Antibody substitutions against an archaeal DUF3227 protein

This site posed a problem of mixed chemistry. Its helices presented greasy side chains beside lysines and short, polar loops, so a binder had to cover hydrophobic surface without stranding charges or hydrogen-bonding groups away from water. The target was a DUF3227 domain-containing protein from a Candidatus Bathyarchaeota archaeon, and the binder was an antibody Fv.

Target sequence: MTETEKLFNNILIEAIDEGLLILSESGREVVYSHLHNYYGLKKEDIPKNLATFLNCIRKIFGSGAFVIEKAIIKTLYKKLD

Starting Fv: VH: QVQLVQSGAEVKKPGSSVKVSCKASGGSISNDAISWVRQAPGQGLEWMGWIFINSGFANYAQKFQGRVIITADESSNTAYMELNSLKSEDTAVYYCAKVKYEDDDGDLDGYTAYIDIWGQGTMVTVSS VL: DIVLTQTPLSLPVSLGDQASISCRSSQSLQNSSGISYLHWYLQKPGQSPKLLIYKASTRFSGVPDRFSGSGSGTDFTLKISRVEAEDLGVYFCSQMTDLKPITFGAGTKLELK

The predicted pose of the binder on its target:
Amino acid sequence: MTETEKLFNNILIEAIDEGLLILSESGREVVYSHLHNYYGLKKEDIPKNLATFLNCIRKIFGSGAFVIEKAIIKTLYKKLD
Amino acid sequence: QVQLVQSGAEVKKPGSSVKVSCKASGGSISNDAISWVRQAPGQGLEWMGWIFINSGFANYAQKFQGRVIITADESSNTAYMELNSLKSEDTAVYYCAKVKYEDDDGDLDGYTAYIDIWGQGTMVTVSS
Amino acid sequence: DIVLTQTPLSLPVSLGDQASISCRSSQSLQNSSGISYLHWYLQKPGQSPKLLIYKASTRFSGVPDRFSGSGSGTDFTLKISRVEAEDLGVYFCSQMTDLKPITFGAGTKLELK
């Protein structure tokens, strides 16, 4: 149970990390910096605070946020196959 | 209806910088991305970068990385593009352009992205 | 980067002719739902570009129905059924997939013979 949660959380973090690469490496780091500076969350905190992370993305990208959300979800499904 | 109005033409010397403004009127661009695209005389269109107005998050084409700075002032509904270390090949018309992102059908890959509004263009001439 | 190749680069016509412009992408622009992220713009002399067609075949608001777009994946066509004087200028195809760099074709100049 705890091992299963740790595995899923690691896969989710990987999917977020890779999905954000559509912004470039520097763009990804700006997102993580924004998350930390305005919401007090580190990358490791995202699985327990997913709604807050998605709100952060929506604040940064406005109408373009769903593009990033879809890239993350697509990467996640690929990893869970 | 939103219109994008750019600052006037500029004549610059090599090695200097230029900053072009792009002000929206007739509506807010806070929830939008603005791209900057240039066109050298007799040439095609070249994308330089974009900015999301409400966050100030910007990203640049690799060719311009380190020379271009794209910023926004959400309160004045204005985006800016600054190009540094100007060379004669930077002579071009510079356009700002509004990017529209829509979730076209709500599925995993279904979305629409296109440019719906262009500014009038700003001629920047770099001559020695 | 995704390269867009337009043909022809110059298209001389008489008014009333049918015109056809091709755009080929170095990569598929089609998503899993069948939507292709290929757009067409017209730049009239002395003007900024204006959107004509988005998603390969959808006419933008106010664009006459003599303009039609077709194709999917890597091969796209813009057709003008009867060329009018206001249609003269340079036509560009463009792609905007995800938040990746926007790219443009080199342009096709539609001009009178």
């Amino acid at each position: 149970m705890t091992e299963t949660e740790k595995l899923f959380n690691n896969i989710l973090i990987e999917a977020i990390d890779e999905g954000l690469l559509i912004l470039s490496e520097s763009g990804r780091e700006v997102v993580y910096s924004h998350l930390h500076n305005y919401y007090g969350l580190k990358k490791e905190d995202i699985p327990k605070n997913l709604a807050t992370f998605l709100n952060c993305i929506r604040k940064i990208f406005g109408s373009g946020a769903f593009v990033i959300e879809k890239a993350i979800i697509k990467t996640l499904y690929k990893k869970l196959d | 209806q939103v219109q994008l109005v750019q600052s006037g033409a500029e004549v610059k010397k090599p090695g200097s910088s230029v900053k072009v403004s792009c002000k929206a009127s007739g509506g807010s661009i806070s929830n939008d991305a603005i791209s900057w695209v240039r066109q050298a005389p007799g040439q095609g269109l070249e994308w330089m970068g974009w900015i999301f107005i409400n966050s100030g998050f910007a990203n640049y084409a690799q060719k311009f990385q380190g020379r271009v700075i794209i910023t926004a002032d959400e309160s004045s509904n204005t985006a800016y593009m600054e190009l540094n270390s100007l060379k004669s090949e930077d002579t071009a018309v510079y356009y700002c352009a509004k990017v529209k992102y829509e979730d076209d059908d709500g599925d995993l890959d279904g979305y629409t992205a296109y440019i719906d509004i262009w500014g009038q263009g700003t001629m920047v001439t770099v001559s020695s | 980067d995704i390269v867009l190749t337009q043909t022809p680069l110059s298209l001389p016509v008489s008014l009333g002719d049918q015109a056809s412009i091709s755009c080929r992408s170095s990569q598929s622009l089609q998503n899993s739902s069948g939507i292709s992220y290929l757009h067409w713009y017209l730049q009239k002399p002395g003007q900024s570009p204006k959107l004509l067609i988005y998603k390969a075949s959808t006419r933008f608001s106010g664009v006459p129905d003599r303009f039609s777009g077709s194709g999917s994946g890597t091969d796209f066509t813009l057709k003008i059924s009867r060329v009018e004087a206001e249609d003269l200028g340079v036509y560009f195809c463009s792609q905007m997939t995800d938040l990746k760099p926007i790219t443009f074709g080199a342009g096709t100049k539609l001009e009178l013979k």

All structures and binding outcomes here were predictions, with no experiment behind them. HC and LC mark the antibody's heavy and light chains, each numbered sequentially, and unmarked residues belong to the target. Each design was compared with the parent, the best sequence up to that point.

Design 1. The variant with HC Phe57 to Ile, HC Tyr101 to Pro and HC Gly110 to Arg fell far below the parent in predicted binding. No reliable pose emerged. The rings had covered hydrophobic patches around target Phe61 and Phe66, and the glycine backbone had hydrogen-bonded to Lys70. Lost ring surface or charge repulsion could each have contributed.

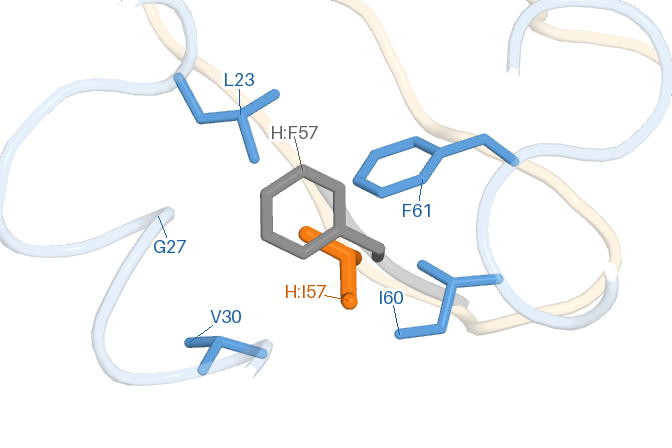
HC Phe57 to Ile, laid onto the parent's pose near target Val30, Ile60 and Phe61, with the old side chain gray, the new orange and target residues blue. Each close-up shows one of several predicted models, with close polar atoms joined by dashes; the discussion ignores those that don't recur across predictions.

Design 2. HC Asn54 to Trp, HC Leu108 to Tyr and HC Asp109 to Gln together probably impaired binding severely. The asparagine had hydrogen-bonded to the backbone of target Lys59, the leucine had rested against Ile73 and Tyr77, and the aspartate had grazed Lys70 and Lys74. The new complex could not be placed confidently, so crowding by the rings remained a guess.

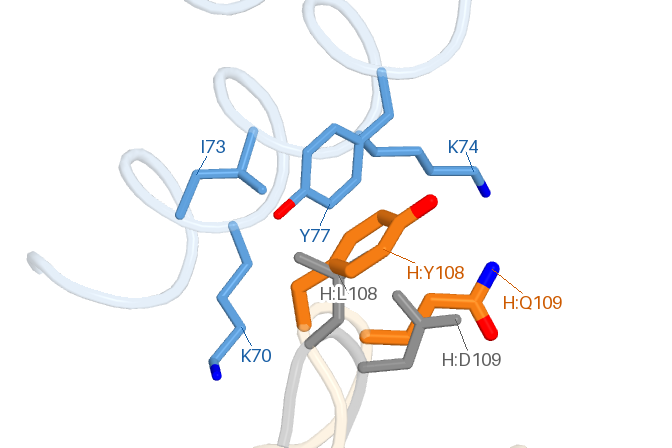
HC Leu108 to Tyr and HC Asp109 to Gln beside target Lys70, Ile73, Lys74 and Tyr77.

Design 3. After HC Phe57 to Leu, HC Val99 to Ile and LC Asp98 to Gly, predicted affinity stood above the parent's. The leucine kept target Val30, Ile60 and Phe61 but lost Gly27. HC position 99 made no steady contact either way, and the glycine only brushed Ile22 and Val67. Removing a carboxylate near greasy surface may have helped. This became the parent.

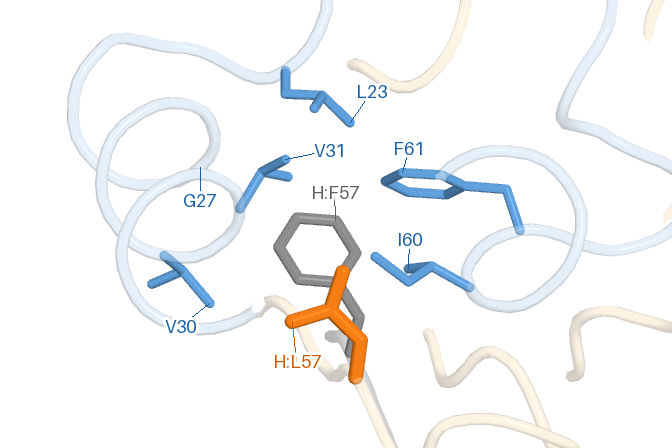
HC Phe57 to Leu beside target Val30, Ile60 and Phe61.

Design 4. Per the model, HC Asn31 to Asp, HC Asp103 to Val and LC Gly98 to Val lowered affinity sharply. The pose was uncertain. HC Asn31 had hydrogen-bonded to target Ser63, and LC Gly98 had lain at the contact's edge. Valine could not reproduce the salt bridge from HC Asp103 to Lys70, one plausible cost.

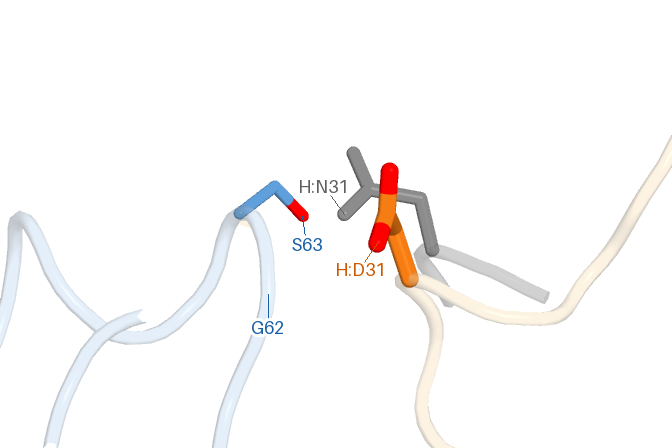
HC Asn31 to Asp beside target Gly62 and Ser63.

Design 5. Carrying HC Phe52 to Glu, the binder formed a weaker predicted interaction than the parent. Both residues touched target Phe61, but a carboxylate in place of a ring probably paid to shed water without gaining a charged partner.

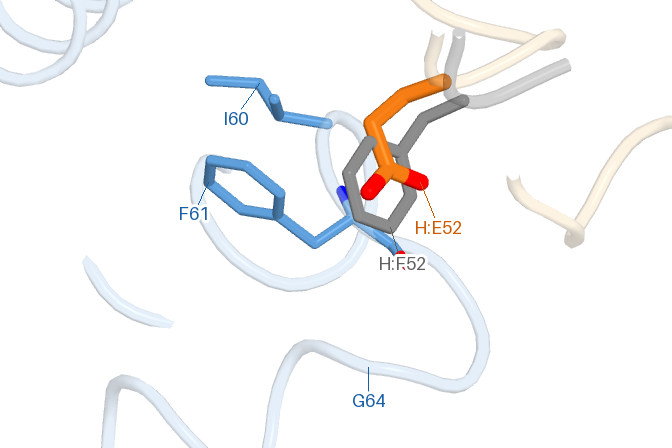
HC Phe52 to Glu beside target Ile60 and Phe61.

Design 6. The predicted consequence of HC Asn31 to Asp alone was preserved binding. The residue's backbone kept its hydrogen bonds to target Ser63, and an added side-chain bond brought no evident benefit. The parent stayed, and design 4's loss now seemed to involve its valines.

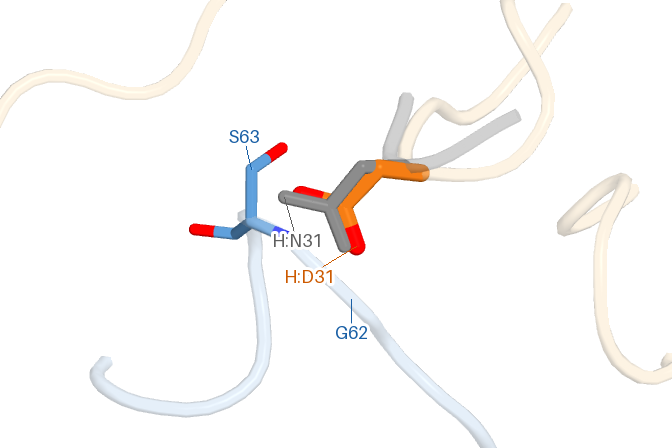
HC Asn31 to Asp next to target Gly62 and Ser63.

Design 7. The HC Leu57 to Phe variant paralleled the parent in modelled binding. Either side chain covered target Val30, Ile60 and Phe61, so design 3 probably owed its gain to one or both of its other substitutions. Leucine was retained.

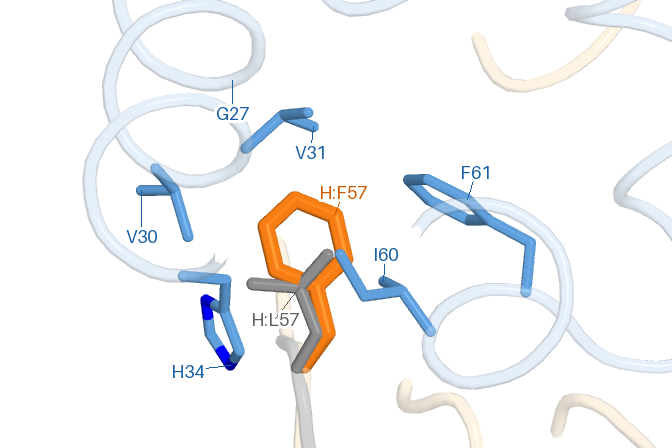
HC Leu57 to Phe beside target Val30, Ile60 and Phe61.

Design 8. HC Tyr101 to Asn, HC Asp103 to Lys and LC Ser32 to Glu were predicted to impair binding greatly. No dependable pose was found. The set removed a ring from target Phe66 and replaced Lys70's acidic partner with a like charge, both plausible penalties. The serine had only skimmed Lys74.

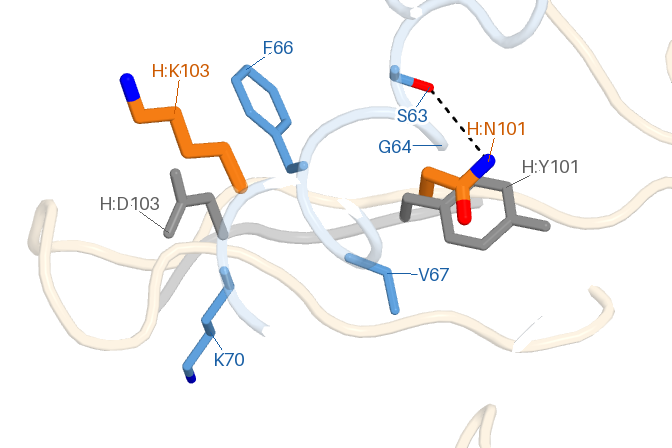
HC Tyr101 to Asn and HC Asp103 to Lys near target Phe66 and Lys70.

Design 9. Computed affinity after HC Phe52 to Leu, HC Ser55 to Ala and HC Tyr111 to Phe stood far below the parent's. The original residues had met target Phe61, the Ile60 backbone, and Phe66 with Val67, respectively. Alanine lacked serine's hydrogen-bonding hydroxyl, but with the pose unresolved and no substitution tested alone, the cause stayed open.

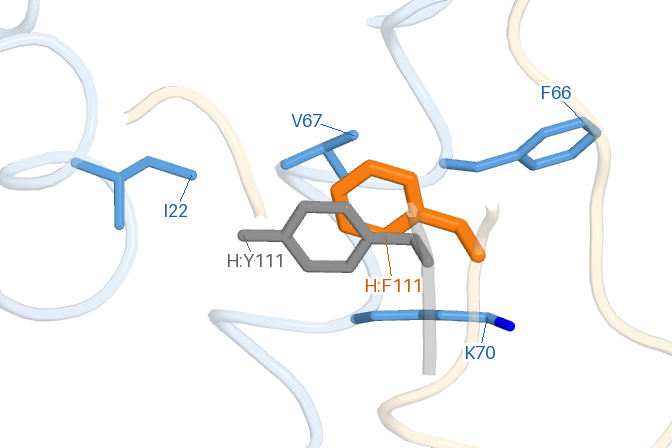
HC Tyr111 to Phe beside target Ile22, Phe66, Val67 and Lys70.

Design 10. Per the model, HC Tyr101 to Phe boosted affinity greatly. The ring lay against target Ser63, Gly64 and Phe66 before and after, so the contacts did not explain the gain. The hydroxyl, which had no apparent bonding partner on the target, may have been costly to bury. This became the parent.

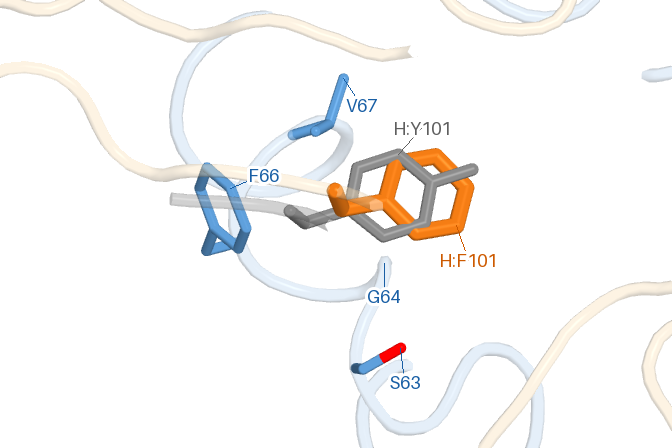
HC Tyr101 to Phe beside target Ser63, Gly64, Phe66 and Val67.

Design 11. Carrying HC Phe101 to Leu, HC Asp103 to Arg and LC Gly98 to Tyr, the binder was expected to interact far more weakly than the parent. Its placement was unreliable. Losing the ring against target Phe66, reversing the charge facing Lys70 and adding bulk near Ile22 were all possible causes.

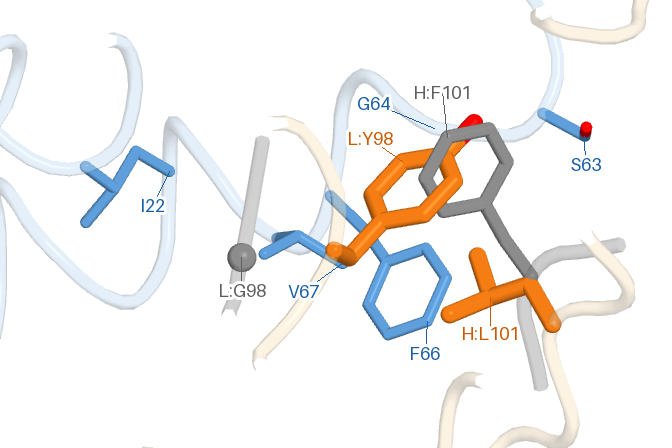
HC Phe101 to Leu and LC Gly98 to Tyr near target Ile22, Phe66 and Val67.

Design 12. The computed consequence of HC Thr112 to Val, HC Ile115 to Phe and LC Thr97 to Ile was strengthened binding. Neither HC position touched the target steadily, and LC position 97 still only grazed Ile22. Elsewhere, HC Asn59 gained a hydrogen bond to the Leu23 backbone and HC Tyr111 reached Ile22, suggesting an indirect effect on loop shape. This became the parent.

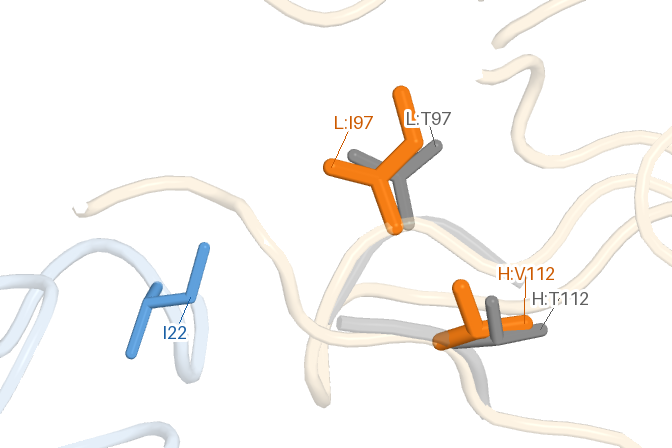
LC Thr97 to Ile and HC Thr112 to Val, with target Ile22.

Design 13. The HC Asn59 to Phe variant underperformed the parent in predicted binding. The amide had hydrogen-bonded to target Ser24, Ser26 and the Leu23 backbone. The ring instead lay against Leu23, Gly27, Val30 and Phe61, while HC Trp50 and HC Leu57 lost contacts. New hydrophobic contact apparently did not repay these losses.

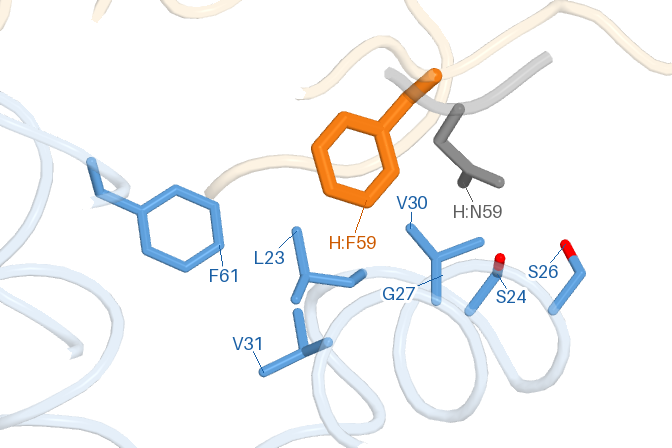
HC Asn59 to Phe among target Leu23, Ser24, Ser26, Val30 and Phe61.

Design 14. HC Asp107 to Ser probably made no difference to binding. The hydrogen bond to target Lys70 came from the binder's backbone and survived, which suggested that this charge was dispensable. The parent stayed.

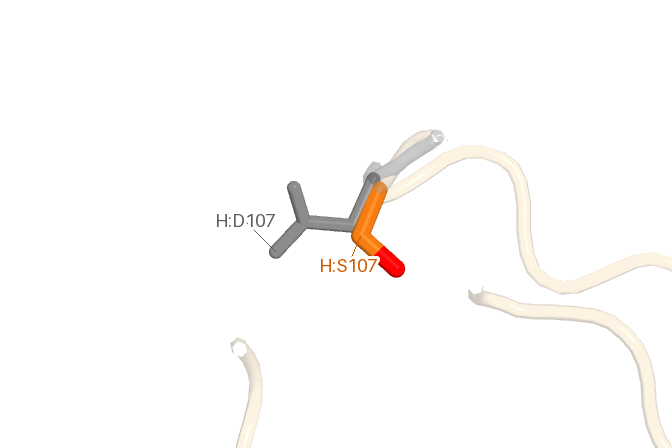
HC Asp107 to Ser, with no target residue close enough to be drawn.

Design 15. Modelled affinity after HC Asn31 to His, HC Asp104 to Glu and LC Leu99 to Val stood far below the parent's. The histidine kept the bonds to target Ser63 but lost Gly62, and the glutamate's backbone gained a bond to Lys70. The shorter valine touched Ile22, Leu23 and Val67 but no longer Phe61. Both it and LC Lys100 lost backbone bonds to Ile22, and HC Asn59 released Ser26, perhaps loosening this whole edge.

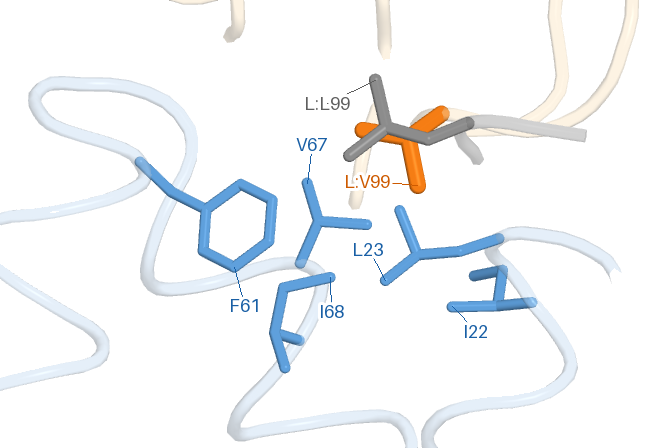
LC Leu99 to Val near target Ile22, Leu23, Phe61 and Val67.

Design 16. Per the model, HC Asp103 to Glu, HC Gly110 to Met and LC Pro101 to Leu lowered affinity. The salt bridge and backbone bond to target Lys70 both persisted. However, the leucine lost proline's contact with Ser24, and LC Leu99 left Phe61. A shifted LC loop may have outweighed new contacts with Lys70, Lys74 and Leu23.

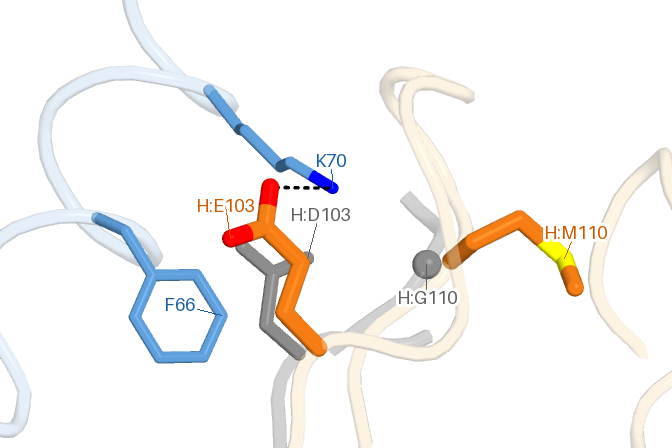
HC Asp103 to Glu and HC Gly110 to Met beside target Phe66 and Lys70.

Design 12 was the best overall, with a confidently modelled interface and far better predicted binding than the start. It combined the substitutions of designs 3, 10 and 12.

Final Fv: VH: QVQLVQSGAEVKKPGSSVKVSCKASGGSISNDAISWVRQAPGQGLEWMGWIFINSGLANYAQKFQGRVIITADESSNTAYMELNSLKSEDTAVYYCAKIKFEDDDGDLDGYVAYFDIWGQGTMVTVSS VL: DIVLTQTPLSLPVSLGDQASISCRSSQSLQNSSGISYLHWYLQKPGQSPKLLIYKASTRFSGVPDRFSGSGSGTDFTLKISRVEAEDLGVYFCSQMIGLKPITFGAGTKLELK

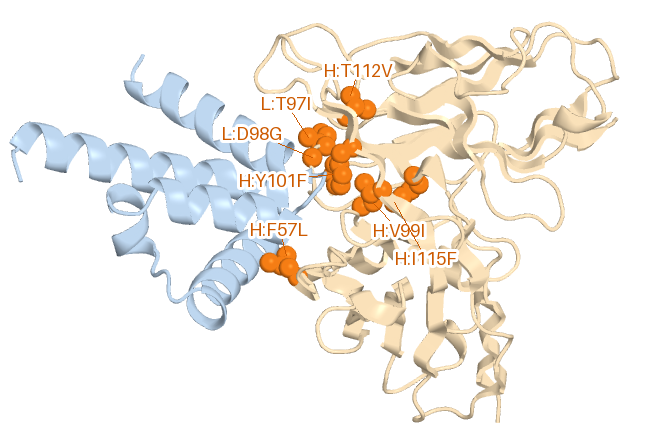
The final complex, with the target pale blue, the binder pale orange and side chains differing from the start as orange spheres.

The predictions favored hydrophobic cover around target Phe61, from HC Phe52, LC Leu99 and either leucine or phenylalanine at HC position 57. Against target Phe66, they most clearly preferred phenylalanine over tyrosine at HC position 101. HC Tyr111 lay alongside, and HC Leu108 covered Ile73 and Tyr77.

Around these patches, the favored designs kept HC Asp103 facing target Lys70, HC Asn59 bonding near Ser24, HC Asn54 and HC Ser55 meeting the target backbone, and the LC loop bonded to Ile22. HC positions 31 and 107, which bonded through their backbones, tolerated the small polar replacements tested alone. The predictions argued against an acid at HC position 52 or a phenylalanine at HC position 59. Less certainly, since these changes came only in combinations, they disfavored losing the acid at HC position 103, losing the ring at HC position 101, or enlarging LC Gly98.